Client: The target is 3-methyladenine DNA glycosylase from Sphingomonas. The site is a mostly helical surface mixing nonpolar and charged side chains.

Its sequence is: MNRLDAWRSDWRSQIDAETPEFVGGFPPNRLSDRRVFEAFTVALLSGNARWDRIAAVRPALSEPFHHYDLARFAALSDVNIDQTLVPWFARHRAGSAGLAQGLRRLRRTATVLEAHGSYEYLRDVFAAADGSPDRAAVLLGHSSQWKLPGFGIALAAEALRLLGFDLSKPDRHVLRALGSWDIVAFSRWDRKGEFTAPQARPKELASAMTAVRALAADNEVGTSVCTSVIWTAGAVSGARLTNAEFAALAMEASGKDLTSMDRGRKDGETTV

My starting minibinder, 65 residues long, is: MKKELPKELLKLLIEFPKEINPDDPEEGALEAAAKIVKEAHKKGVDVDVSGHPYLEEIYEELKKK

Predicted structure:
Amino acid sequence: MNRLDAWRSDWRSQIDAETPEFVGGFPPNRLSDRRVFEAFTVALLSGNARWDRIAAVRPALSEPFHHYDLARFAALSDVNIDQTLVPWFARHRAGSAGLAQGLRRLRRTATVLEAHGSYEYLRDVFAAADGSPDRAAVLLGHSSQWKLPGFGIALAAEALRLLGFDLSKPDRHVLRALGSWDIVAFSRWDRKGEFTAPQARPKELASAMTAVRALAADNEVGTSVCTSVIWTAGAVSGARLTNAEFAALAMEASGKDLTSMDRGRKDGETTV
Amino acid sequence: MKKELPKELLKLLIEFPKEINPDDPEEGALEAAAKIVKEAHKKGVDVDVSGHPYLEEIYEELKKK
């Protein structure tokens, strides 16, 4: 079995087995406190740290995280974090600068979730969001009442995606593409290495998530599929490629002409 | 043209994953991304794949030569 099949199996297993389709609202009691805390833990660890390394150690994370028991994680001392947990990640080649501080913030999040109940916390956030996953991510990452320590809007969106909600993570790649296409206006662009990307304010992140959802709806696909496509454009085109140059690249990769792909039908029936 | 191209580009990008895997567009999107990254590398176009475990692995393999 190659790495692609193993990665796809792990990803699909998380979504299919633990987060059944949401119909008409927030699911009753199917999300255990431990599953919710696991999703936020994995999302936090996968910030700008090497995602491939976090994915590789994910099956082993349960033990050092006390099987995602909220009360036990919330009770960890700084010594436990610094002398046991951080070195564990280093031995597994999954450490990062700032990991210790991230884990301290996650401990505070565990305290919040334990005191409120993890399911109840998400239920109440979604109620305040009028059932919108996009608004829920904004509340979890940027609000006086619901922000979780260690989570901005993008990491909160990732945690919700791991729990099976259909939304975009407004990370630097998605923002770069949307800004390059002038779909969302960003007031500030920062350089990270050889690439630029927006440094988006909360309103701009919310606009990006809404824009991806609207584009997905216009094209009759799930928001997760649409955001993956937009992410790919941001990974490749950056601020250096024009839209025409990116289109030519994508057409060469596909082996197709845009006009041949659109022959005869505009909506829904593309099985020619 | 006032930025009409992004809609047509998005249409291509969405249809490409469906062509690759009509039964599972999310898997199709991953494979489409891999093909685009490979084509970009072949043409000397810089790519920023950090944050994606699958594309990071593919790009590392491309760079070994």

What lies behind the verdicts?

Consultant: Every outcome is computed from the interface of a predicted structure, so neither structures nor outcomes are measured. Each trial is compared with the parent sequence, the best design up to that point.

Client: How does Ala40→Glu/His52→Leu fare?

Consultant: It ranks far worse. Binder Ala40, in helix 2, rests against target Leu249, and the binder's loop residue His52 lies against target Trp231. The variant cannot be placed reliably. A charge beside leucine or the loss of ring packing could be responsible, but the pair does not separate them.

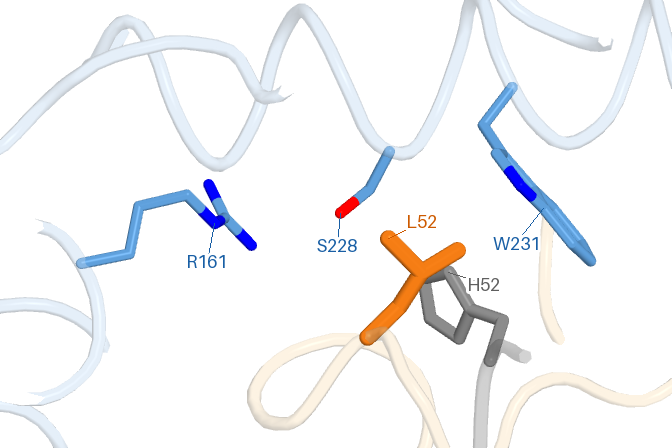
His52→Leu beside target Arg161, Ser228 and Trp231, with the old side chain gray, the new one orange and target residues blue. These views use one predicted model apiece and draw its polar contacts as dashes; the discussion ignores those that don't recur across predictions.

Client: What about Leu55→Asp, in helix 3?

Consultant: The modelled interface deteriorates. Leu55 also leans on target Trp231, and with aspartate no dependable binding arrangement emerges. A short, charged side chain is probably a poor partner for that broad aromatic ring.

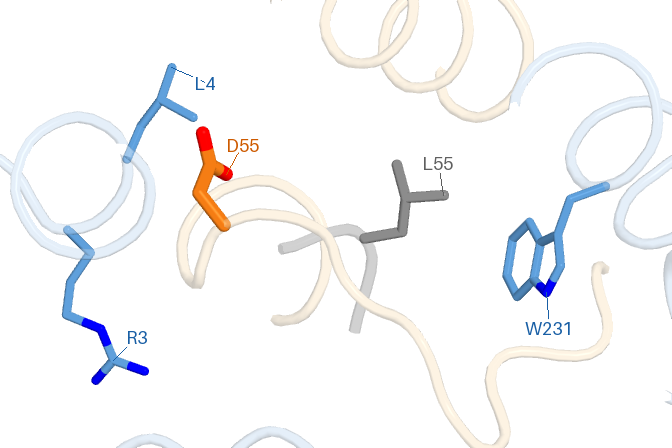
Leu55→Asp, overlaid on the parent's pose, near target Arg3, Leu4 and Trp231.

Client: And Leu30→Ser/Glu31→Asp, in helix 2?

Consultant: The pair is predicted to be harmful. Leu30 only grazes target Trp7 and Arg8, and Glu31 hardly reaches target Leu4, yet the variant's placement becomes uncertain. Such light contacts do not explain the result.

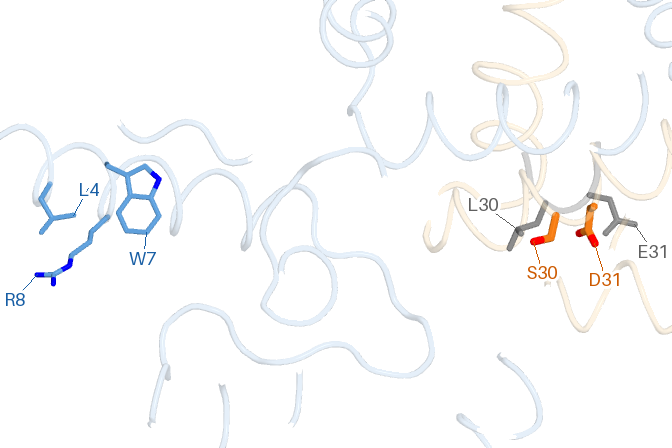
Leu30→Ser/Glu31→Asp with target Leu4, Trp7 and Arg8.

Client: What does Leu13→Asp do in helix 1?

Consultant: The modelled interface deteriorates sharply. Leu13 nestles against target Val229 and Phe246, whereas the variant has no trustworthy pose. Burying a carboxylate there would likely strip away its water and offer no polar partner in return.

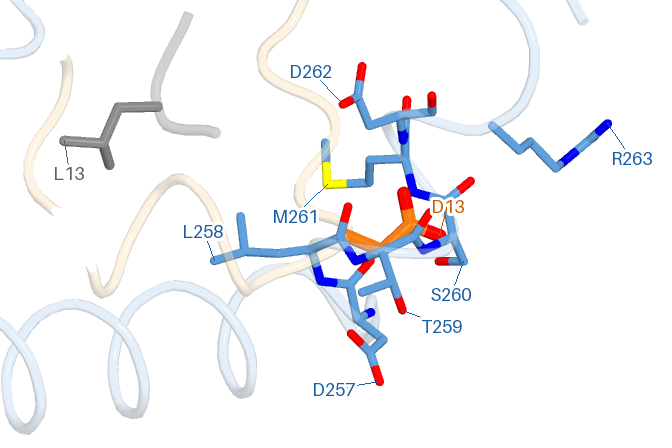
Leu13→Asp, overlaid on the parent's pose, with the target stretch from Asp257 to Arg263.

Client: How about Leu13→Arg/Glu15→Asp?

Consultant: This too ranks far worse, and its position on the target is unresolved. Glu15 merely brushes target Met261, so suspicion falls on losing Leu13, though this trial cannot isolate it. Both variants fit the idea that position 13 needs a nonpolar side chain.

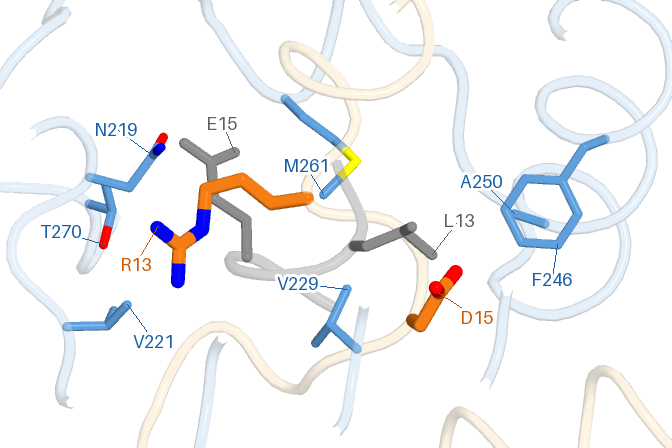
Leu13→Arg/Glu15→Asp, overlaid on the parent's pose, among target residues including Asn219, Val229, Phe246 and Met261.

Client: What happens with Lys18→Pro/Gly51→Val?

Consultant: It is predicted to be very harmful. Lys18, in helix 1, lightly touches target Asn219, Glu220 and Val221, while the binder's loop residue Gly51 skims target Trp51. No reliable pose remains. The cause may lie in the backbone, since proline can disrupt a helix and valine cannot adopt every turn that glycine allows.

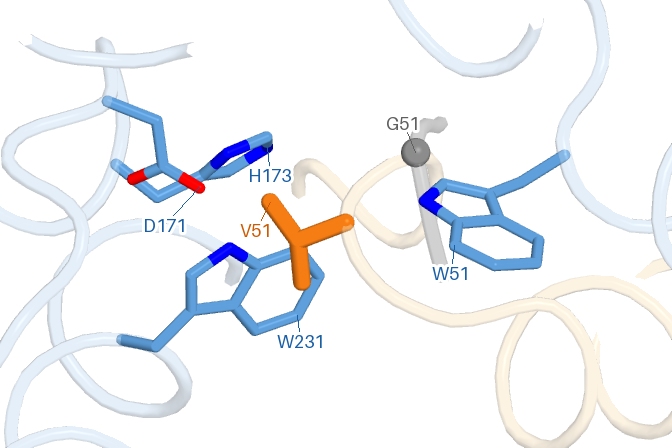
Gly51→Val, overlaid on the parent's pose, near target Trp51, Asp171, His173 and Trp231.

Client: Where does Ile36→Ser land?

Consultant: It ranks far worse than the parent sequence. From helix 2, Ile36 covers target Thr232 and Ala250, and the serine variant cannot be positioned with confidence. Small, polar serine presumably leaves that packing space unfilled.

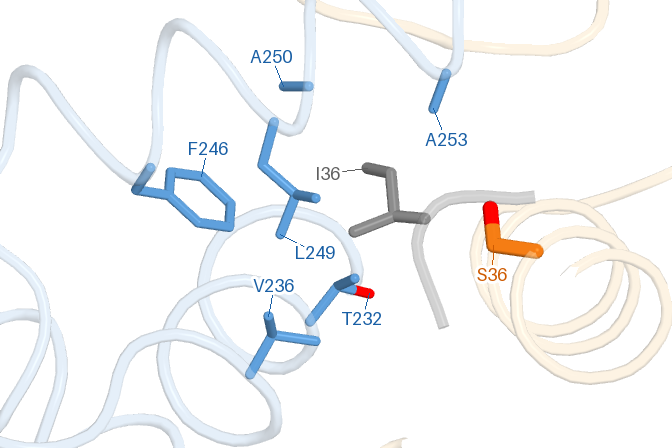
Ile36→Ser, overlaid on the parent's pose, facing target residues including Thr232, Phe246 and Ala250.

Client: And Glu39→Pro, further along that helix?

Consultant: The modelled interface deteriorates. Glu39 lies against target Leu249, Glu252 and Ala253. Proline removes a negative charge close to Glu252, but leaves no convincing pose. Lost packing and a disturbed helix may outweigh any relief from repulsion.

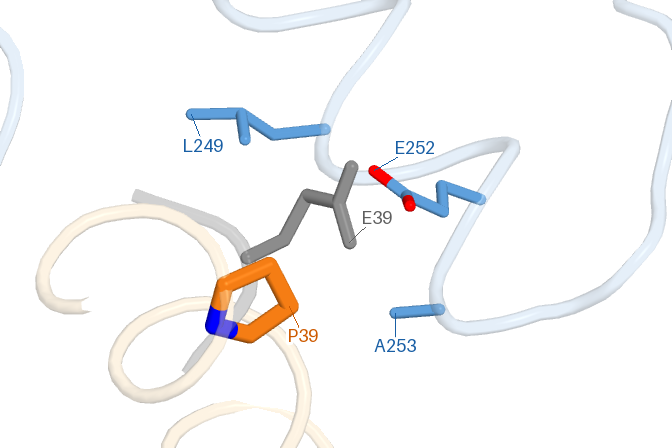
Glu39→Pro beside target Leu249, Glu252 and Ala253.

Client: How does Leu12→Glu/Glu27→Lys fare?

Consultant: It ranks better and becomes the parent sequence. In helix 1, Leu12 contacts target Ala250, Met251, Leu258 and Met261. Glutamate keeps the Met261 contact and forms a salt bridge with target Lys256, suggesting that this spot can use a charge. In helix 2, Glu27 gives up its salt bridge with target Arg8, and lysine finds no steady partner in this model.

Elsewhere, binder Pro17 and Lys18 gain packing on target Val225 and Val221, respectively, while some contacts disappear, including a hydrogen bond from binder Asp48 to target His173. Neither replacement can be credited alone.

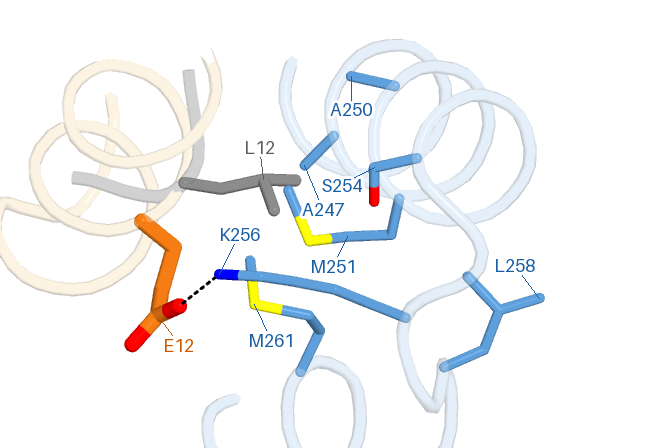
Leu12→Glu among target residues including Ala250, Met251, Lys256 and Met261.

Client: What about Lys3→His?

Consultant: It is predicted to be harmless, ranking about the same, and is not carried forward. Either side chain in this loop only flits past target Ser180, Trp181, Asp182 and Asn243, with histidine also brushing Thr270. The position seems peripheral.

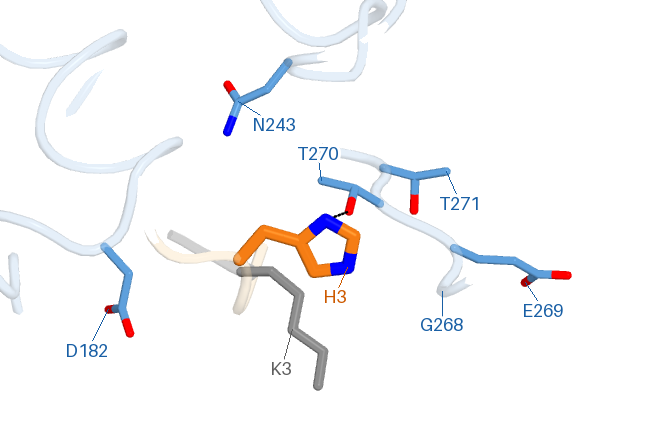
Lys3→His near target residues including Asp182, Asn243 and Thr270.

Client: What comes of Ile36→Tyr/Tyr54→Asn?

Consultant: That pair ranks worse. Here Ile36 contacts target Thr232, Phe246 and Ala250, and tyrosine trades Phe246 for Ala253. In helix 3, Tyr54 has no consistent contact, and asparagine scarcely reaches target Arg8. The binder shifts, and its Asp48 loses packing on target Phe195. Tyrosine may be too bulky at position 36, although the other replacement could contribute.

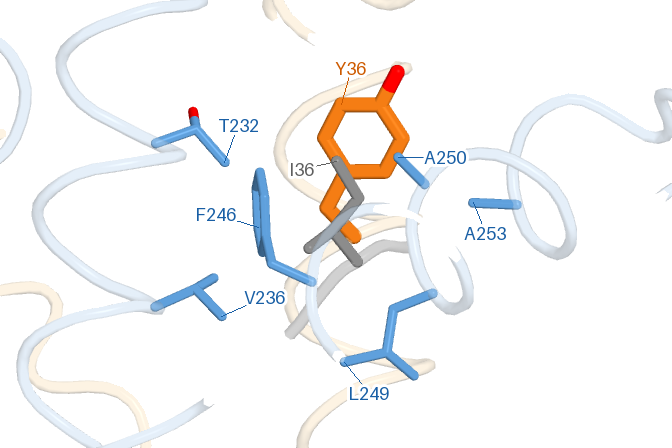
Ile36→Tyr facing target residues including Thr232, Phe246, Ala250 and Ala253.

Client: And Val47→Pro, in the loop after helix 2?

Consultant: The modelled interface improves, so Pro47 joins the parent sequence. Both valine and proline sit against target Val236. Farther away, binder Leu9 gains target Met251, binder Pro25 gains target Val225, and binder Ile14 exchanges target Val221 for Leu215. Proline may stiffen the loop in a useful shape while preserving the nonpolar contact.

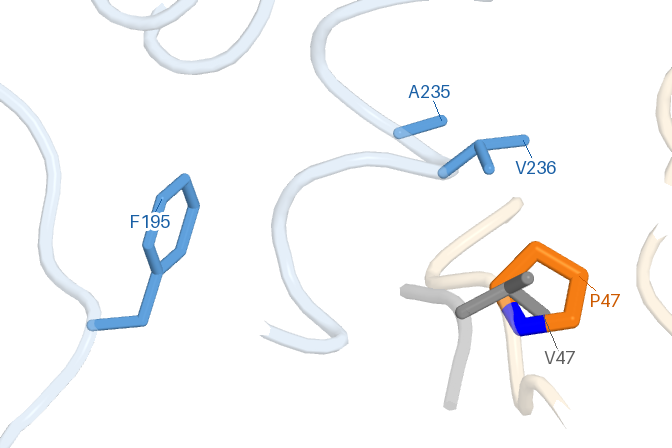
Val47→Pro with target Phe195, Ala235 and Val236.

Client: What does Lys18→Phe/Lys35→Leu do?

Consultant: The prediction is that it is very harmful. Lys18 hydrogen-bonds to the backbone of target Glu220 and lies along Val221, and phenylalanine holds neither contact. At binder position 35, in helix 2, both side chains touch target Ala253. The pose moves, rearranging contacts near the binder's N-terminus. Losing lysine's hydrogen-bond donor is a plausible cause, but it is not isolated.

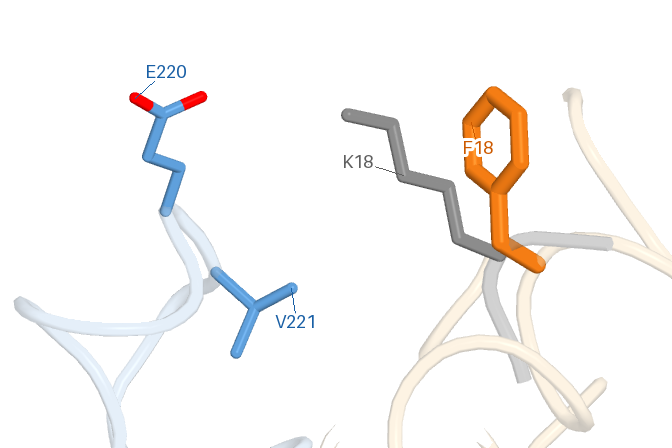
Lys18→Phe beside target Glu220 and Val221.

Client: How about Glu15→Met, in helix 1?

Consultant: This replacement is predicted to be helpful and enters the parent sequence. Glutamate barely reaches target Asn219, whereas methionine settles against it, perhaps because a flexible, uncharged chain is easier to tuck in. Binder Glu26 also gains a salt bridge with target Arg8.

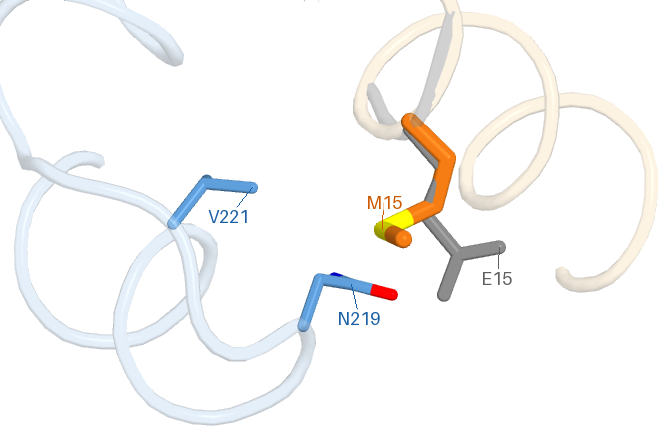
Glu15→Met beside target Asn219 and Val221.

Client: What happens with Glu26→Asp/Ala33→Leu?

Consultant: The modelled interface deteriorates severely. In helix 2, Glu26 pairs with target Arg8 and Ala33 fits against target Thr232, but the variant has no credible placement. Aspartate may be too short for the salt bridge, leucine too large for the space, or both.

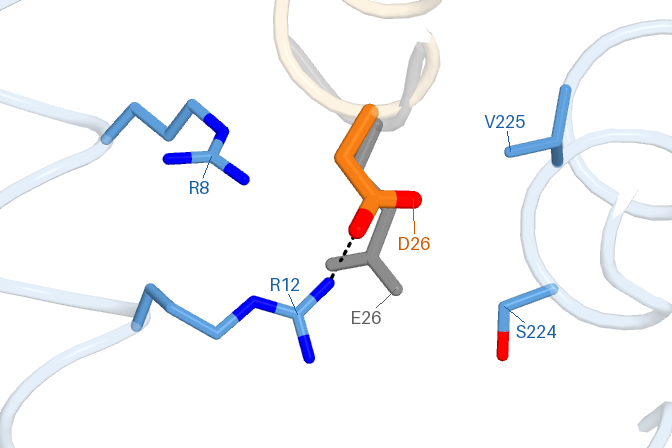
Glu26→Asp near target Arg8, Arg12, Ser224 and Val225.

Client: And Leu30→Val?

Consultant: It ranks far worse. In this parent sequence Leu30 presses against target Leu4 and Trp7, while valine makes no lasting contact. The binder shifts, and its Glu26 loses the salt bridge with target Arg8. Leucine's reach probably matters, which would also fit the earlier pair containing serine here.

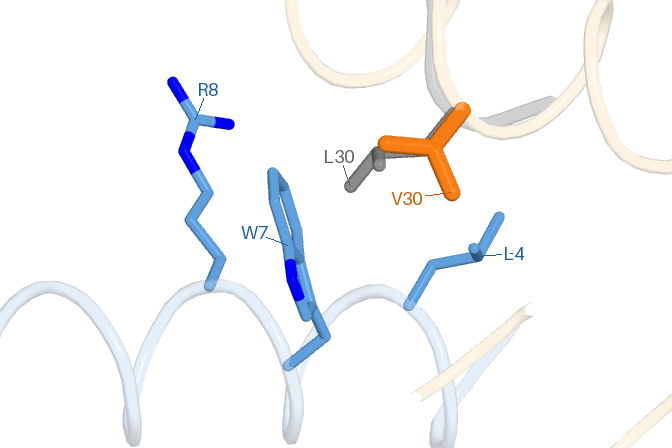
Leu30→Val with target Leu4, Trp7 and Arg8.

Client: Which design is best overall?

Consultant: The one carrying Leu12→Glu/Glu15→Met/Glu27→Lys/Val47→Pro. It ranks far better than the start, and its predicted interface is confident.

Its sequence is: MKKELPKELLKELIMFPKEINPDDPEKGALEAAAKIVKEAHKKGVDPDVSGHPYLEEIYEELKKK

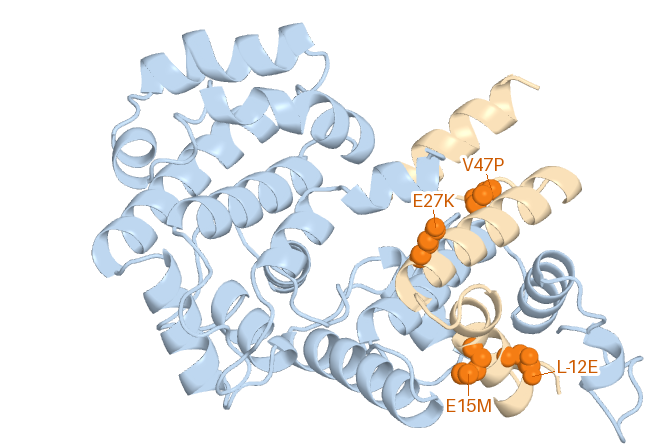
The whole final complex, with the target pale blue, the binder pale orange and side chains that differ from the start as orange spheres.

Client: So what does this target want from a binder?

Consultant: The predictions favor well-fitted nonpolar side chains: Leu13 against target Val229 and Phe246, Leu30 against target Leu4 and Trp7, Ile36 against target Thr232, and Leu55 against target Trp231. They also favor Met15 beside target Asn219 and a loop proline at position 47 on target Val236.

Around these, the models favor complementary polar groups: Glu12 with target Lys256, Glu26 with target Arg8, Lys18 with the backbone of target Glu220, and, in the final model, Lys27 with target Asp5. Those positions change only in pairs, so the evidence is weaker, as it is for keeping binder Ala33 and Ala40 small and His52 in place. Binder Asp48 also bridges to target Arg172, but no trial varies it.

The predictions argue against charges at binder positions 13 and 55, shorter side chains at 30 and 36, and proline within the helix at 39. More tentatively, they disfavor extra bulk at 33 and 36.